User: The target is a monooxygenase from Rubrobacter.

Target sequence: MHVQIITFGLAGLSDEEYRSNCEAIAPAFTQLPGLIGKTWLANAETNTYGGVYLWRDRRAMENYEASDIYRGMLANPHLVGVNARSFSVIEAATSVTSNLDGPDRYEPETRLQYAPGGAVFLP

Starting binder: SKEEINERLDEQLFDAKNAKNPNSKLAALFFMIDFLEFRLKDKEIRRRFIRILMRILEKSPDMPKKGRKFLRKQMEKILKEDEKSQ

Predicted structure:
Amino acid sequence: MHVQIITFGLAGLSDEEYRSNCEAIAPAFTQLPGLIGKTWLANAETNTYGGVYLWRDRRAMENYEASDIYRGMLANPHLVGVNARSFSVIEAATSVTSNLDGPDRYEPETRLQYAPGGAVFLP
Amino acid sequence: SKEEINERLDEQLFDAKNAKNPNSKLAALFFMIDFLEFRLKDKEIRRRFIRILMRILEKSPDMPKKGRKFLRKQMEKILKEDEKSQ
Repeated sequence: MHVQIITFGLAGLSDEEYRSNCEAIAPAFTQLPGLIGKTWLANAETNTYGGVYLWRDRRAMENYEASDIYRGMLANPHLVGVNARSFSVIEAATSVTSNLDGPDRYEPETRLQYAPGGAVFLP
Repeated sequence: SKEEINERLDEQLFDAKNAKNPNSKLAALFFMIDFLEFRLKDKEIRRRFIRILMRILEKSPDMPKKGRKFLRKQMEKILKEDEKSQ
């Protein structure tokens, strides 16, 4: 699996308008070949928006980057400072932390606690 | 070239007209409109295809409601901007 992180700021488009546009067009993204999932991102405090894309493999991501959809995003004057980064997934480590909020999340022993001053200890 | 652009758009238009899945039709229309707005410079070609896409949209009541409204608004905006003269 391959992860792509795309960020940008908004120009001439409000937080509310952008969020509404995302909701309107999200069904179209279900049709992207090899897209497993997309997390749509918003931070109005820093004017930073974007998405985290989970791709089946690197080739699916590269096909998206060559697409008119991607090129349209780069040409859109409402999306400024487009930044894209991608990563392979460290599968074994990711598997250990993939289901922390799952059905068996009850934990008799407590997690680490942070003392005043930032020291770490087990209860 | 203009010939290549028109051929490409005609192929995408055929796909949009024949898409049976509402999300596939939304995707086809959205991506064509996005290309016409941000990547195509020829206003005559843009206006011609936008008007065809509006007819397809009107004949597609099964598309996601918010998507239909958004696409209609975007197409109307593009036609308005092209009419402002440059």

Reply: Every structure and binding outcome here comes from a computed prediction, with nothing measured.

User: The binder's F70, in helix 4, rests against the target's N21 and A24. Does F70->L cost us anything in predicted binding?

Reply: No, predicted binding holds, and the starting design stays. Leucine reaches the same target residues, which suggests that this spot does not need an aromatic ring.

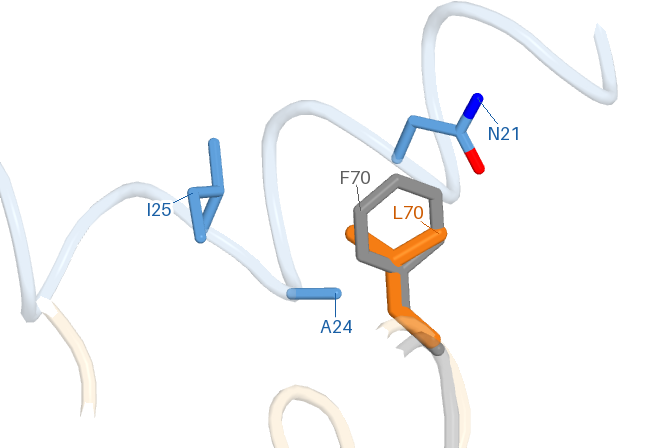
F70->L beside the target's N21, A24 and I25, with the old side chain gray, the new one orange and target residues blue. Dashes in these pictures mark polar contacts in a single prediction; a bond that most other predictions lack is treated as absent in the text.

User: The binder's F38, in helix 2, lies against the target's A75, N76 and P77. Does F38->D outperform the starting design?

Reply: No, it is predicted to bind far worse and is dropped. The binder no longer has a reliable modelled placement on the target. Aspartate probably fails because it puts a short, charged group where a broad hydrophobic ring covers the end of a target helix and the adjoining loop.

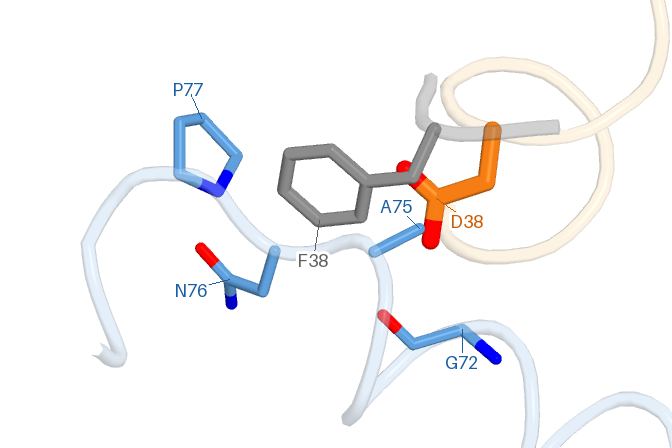
F38->D beside the target's G72, A75, N76 and P77.

User: The binder's G67, in helix 4, only grazes the target's A24. What does G67->S do to affinity?

Reply: It raises predicted affinity, giving the best design so far. Serine makes a hydrogen bond to the backbone of the target's A24, which glycine has no side chain to supply, and this plausibly anchors the helix. Elsewhere, the binder's F31 and K66 gain packing against the target's A28 and E23 respectively, while its P64 leaves the target's P27.

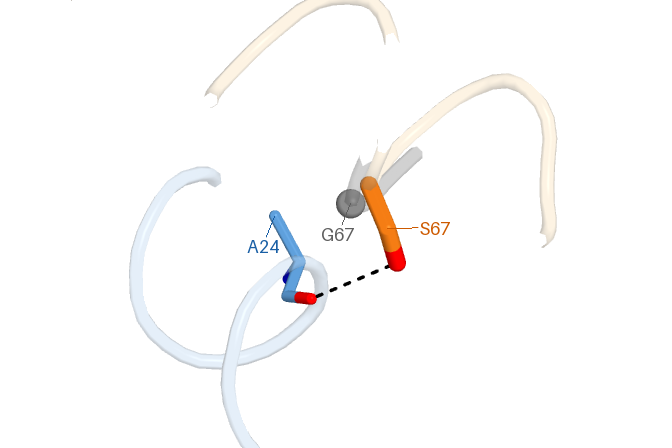
G67->S beside the target's A24.

User: The binder's F31, in helix 2, contacts the target's A28, F29, L32 and I69. With S67 kept, does F31->T cost any binding?

Reply: No, it gains predicted binding and is carried forward. Threonine sits against the target's D68 and I69. Hydrogen bonds appear from binder Q12 to target D68 and from binder N21 to target Q31. Binder L26 also reaches target I25, though binder A27 loses target Q31. The smaller side chain may let the binder settle into a better overall fit.

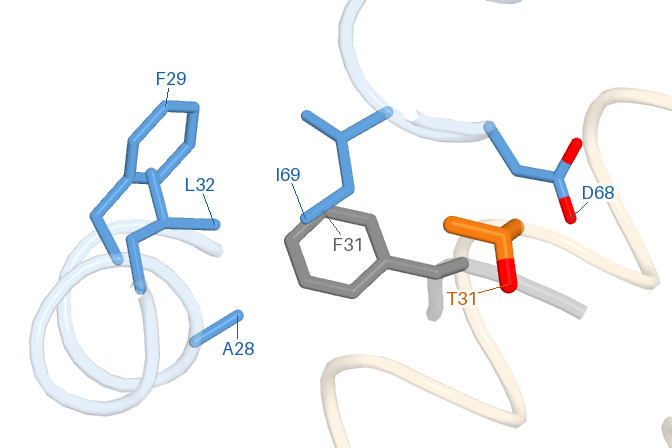
F31->T among the target's A28, F29, L32, D68 and I69.

User: Back at the binder's F38, on the target's A75, N76 and P77, does F38->Y beat the best design so far?

Reply: No, predicted binding is on par, so phenylalanine stays. Tyrosine covers the same residues, suggesting that the ring does the work and the hydroxyl adds little.

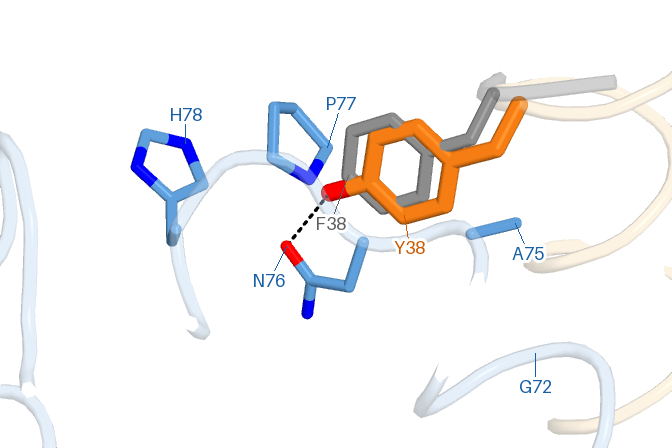
F38->Y beside the target's G72, A75, N76, P77 and H78.

User: The binder's L26, in helix 2, nestles against the target's I25, P27 and A28. How does L26->N affect affinity?

Reply: It lowers predicted affinity sharply, so leucine stays. The prediction gives no trustworthy bound arrangement. Asparagine is close to leucine in size, so the likely problem is its polar amide, which is costly to bury against these nonpolar side chains.

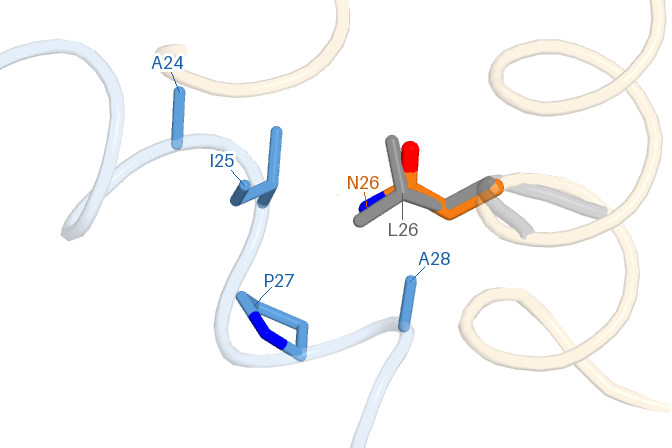
L26->N beside the target's A24, I25, P27 and A28.

User: The binder's R8, in helix 1, forms a salt bridge with the target's D68. Do we lose any binding with R8->K?

Reply: No, modelled binding holds, and arginine remains. Lysine keeps the salt bridge, though it lies near the target's similarly charged R71, and the binder's D34 loses contact with the target's G72. Either positive side chain seems to serve.

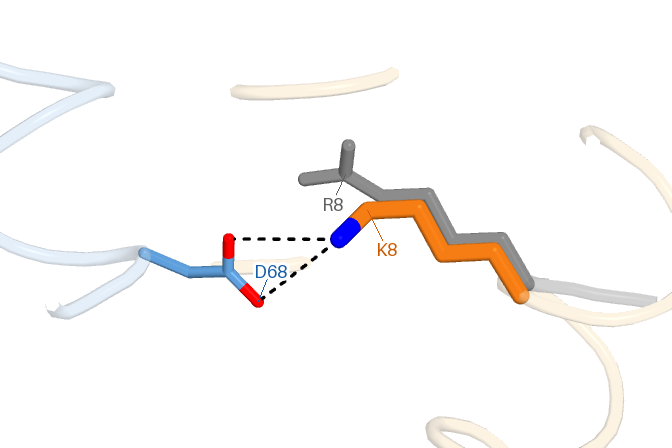
R8->K beside the target's D68.

User: Does F38->L, replacing the binder's ring on the target's A75, N76 and P77, improve on the best design so far?

Reply: No, it is predicted to bind worse and is set aside. Leucine keeps the target's A75 and N76 but misses P77. Binder D34 also leaves target G72, but that happens harmlessly with R8->K. The proline is the likelier explanation: aromatic rings stack well on it, and both phenylalanine and tyrosine reach it.

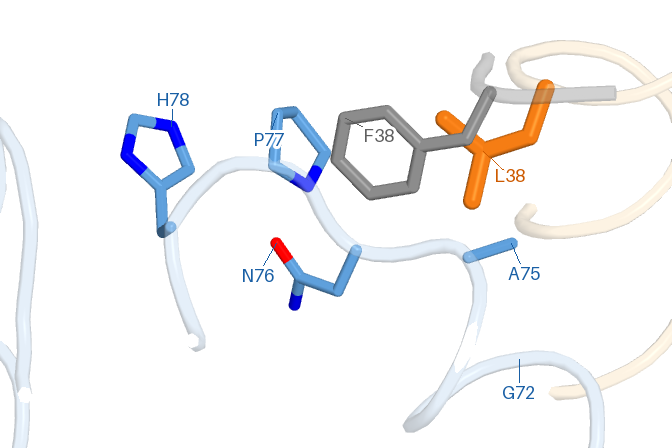
F38->L beside the target's G72, A75, N76, P77 and H78.

User: The binder's A27, in helix 2, touches the target's A28. What happens to affinity with A27->L?

Reply: Predicted affinity rises, and the change is kept. Leucine retains the target's A28 and extends to L32, probably filling hydrophobic space left open by the earlier F31->T.

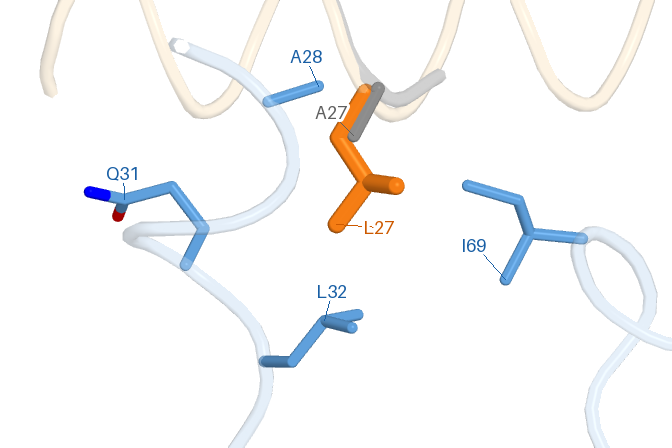
A27->L among the target's A28, Q31, L32 and I69.

User: The binder's F30, in helix 2, leans on the target's I25 and I69. Is there a binding cost to F30->Y?

Reply: None is predicted, but there is no gain either, so phenylalanine stays. Tyrosine meets the same isoleucines, and its ring presumably supplies the same hydrophobic packing.

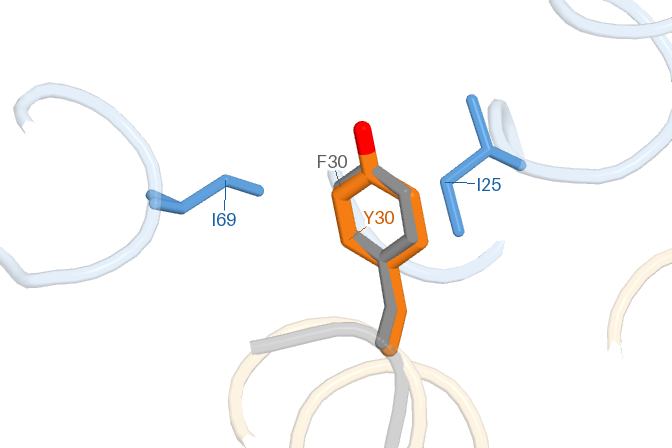
F30->Y beside the target's I25 and I69.

User: The binder's F70 still rests on the target's N21 and A24. Is it fair to say that F70->Y outperforms the best design so far?

Reply: No, the two are predicted to bind about equally, and phenylalanine remains. Tyrosine keeps those contacts and adds the target's I25 without clear benefit. Since leucine is also tolerated, this position seems to accept various bulky side chains.

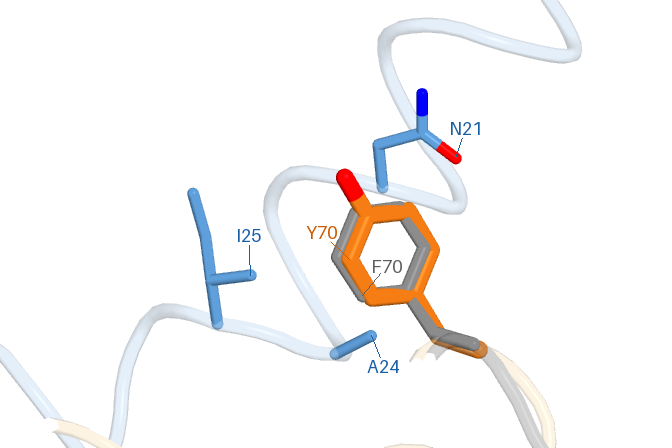
F70->Y beside the target's N21, A24 and I25.

User: The binder's S67 is hydrogen bonded to the backbone of the target's A24. What does S67->W do to affinity?

Reply: It greatly lowers predicted affinity, so serine stays. Tryptophan gives up that bond and lies against the target's P27, whose backbone gains a hydrogen bond from the binder's N23. The large ring probably cannot fit the close approach that glycine and serine allow, and the new contacts do not compensate.

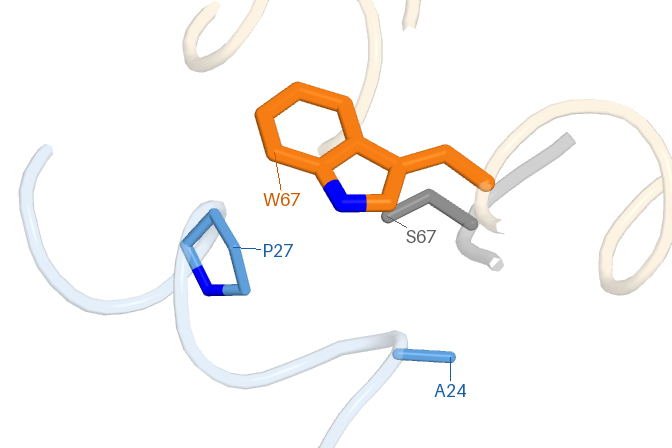
S67->W beside the target's A24 and P27.

User: The binder's K66, in helix 4, lies along the target's E23 and A24 and forms a salt bridge with that glutamate. Does K66->R sacrifice any binding?

Reply: No, computed binding holds, and lysine is retained. Arginine reproduces both the packing and the salt bridge, so a long, positive side chain appears to be enough.

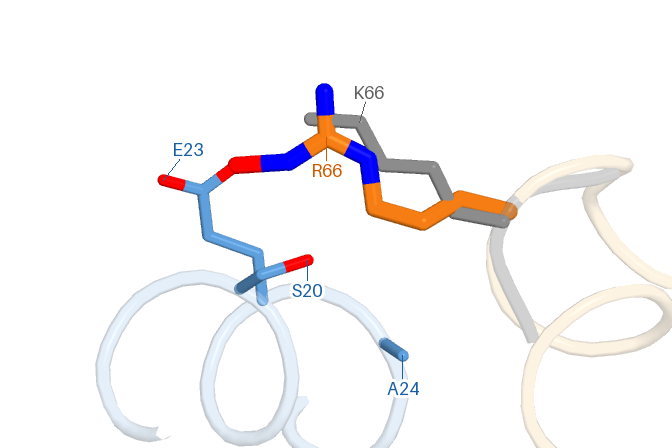
K66->R beside the target's S20, E23 and A24.

User: The binder's D34, in helix 2, just brushes the target's G72. Does D34->G do better than the best design so far?

Reply: No, predicted binding is level, and the change is not kept. Glycine makes no consistent contact with the target, which suggests that aspartate contributes little overall.

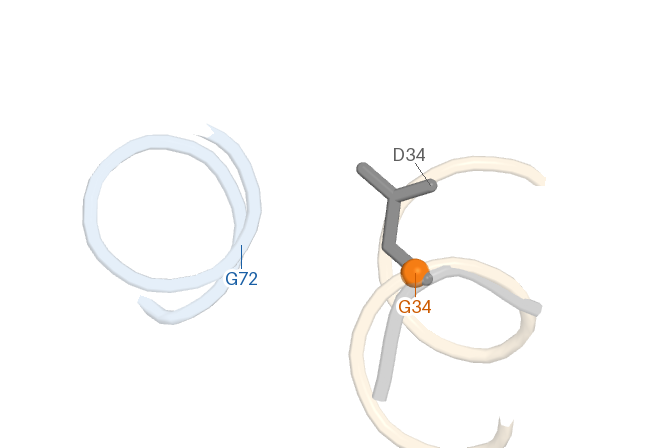
D34->G beside the target's G72.

User: Starting from that same light contact with the target's G72, what does the binder change D34->Q do to affinity?

Reply: It raises predicted affinity and is kept. Glutamine reaches the target's I69, while the binder's F35 and F38 gain contacts with the target's D68 and G72 respectively. Binder N23 loses a hydrogen bond to target T30, and binder R39 leaves target A75. Since glycine removes the negative charge without helping, the gain probably comes from glutamine's longer reach and the accompanying repacking.

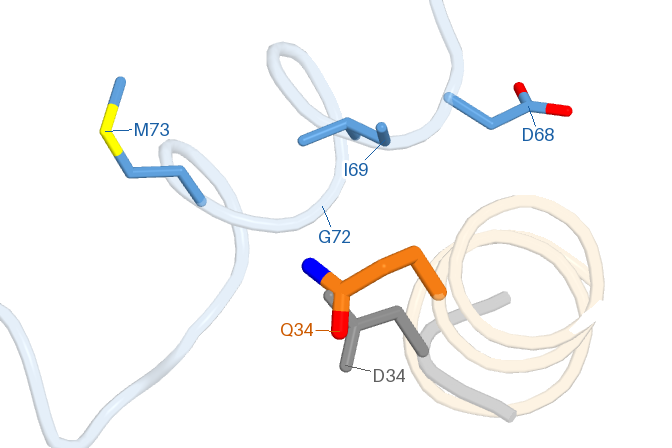
D34->Q among the target's D68, I69, G72 and M73.

User: The binder's L26 still sits on the target's I25, P27 and A28. Does L26->F cost us binding?

Reply: Yes, a large loss is predicted, so leucine stays. Phenylalanine keeps those contacts and adds the target's A24, and the binder's S24 gains packing against the target's Q31. The contacts alone do not explain the loss, though the rigid ring may be the wrong shape for this spot.

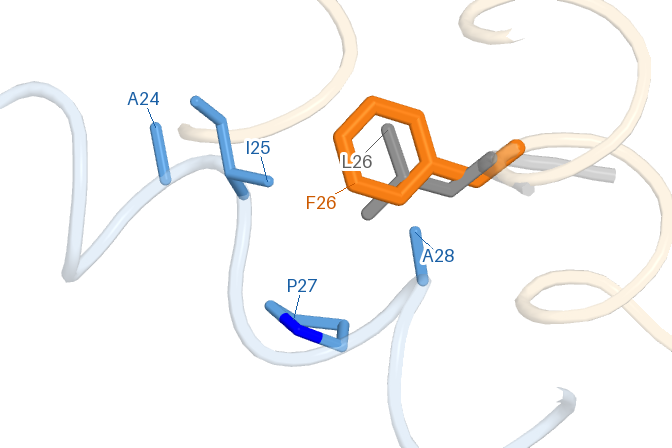
L26->F beside the target's A24, I25, P27 and A28.

User: Which design comes out best overall?

Reply: It is the one carrying A27->L + F31->T + D34->Q + G67->S. It is predicted to bind far better than the starting design, and its interface is modelled with confidence.

Final sequence: SKEEINERLDEQLFDAKNAKNPNSKLLALFTMIQFLEFRLKDKEIRRRFIRILMRILEKSPDMPKKSRKFLRKQMEKILKEDEKSQ

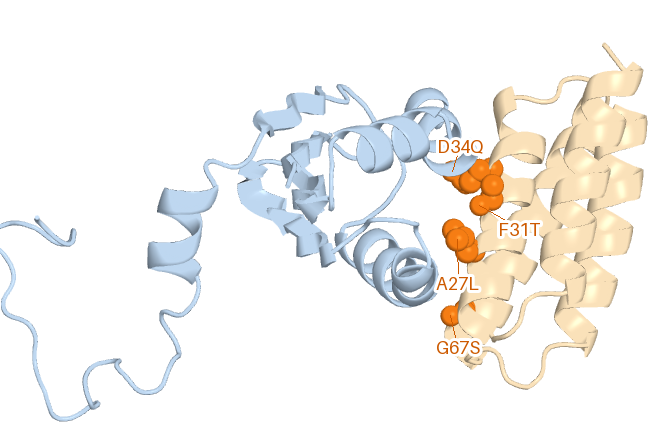
The whole final complex, with the target pale blue, the binder pale orange and side chains that differ from the start as orange spheres.

User: What does this target want from a binder?

Reply: The predictions favor a largely hydrophobic face on binder helix 2, fitted to the target's I25, P27, A28, L32 and I69. On the binder, that means leucine at 26 and 27, either phenylalanine or tyrosine at 30, the smaller threonine over phenylalanine at 31, and glutamine at 34. Position 38 does best with an aromatic ring that reaches the target's P77.

Around that core, they favor serine at binder position 67, bonded to the backbone of the target's A24. Lysine and arginine serve equally at binder positions 8 and 66, opposite the target's D68 and E23, and position 70 accepts leucine or either ring tried.

The binder changes to avoid, according to the predictions, are asparagine or phenylalanine at 26, tryptophan at 67, and loss of the ring at 38, where leucine is costly and aspartate far more so.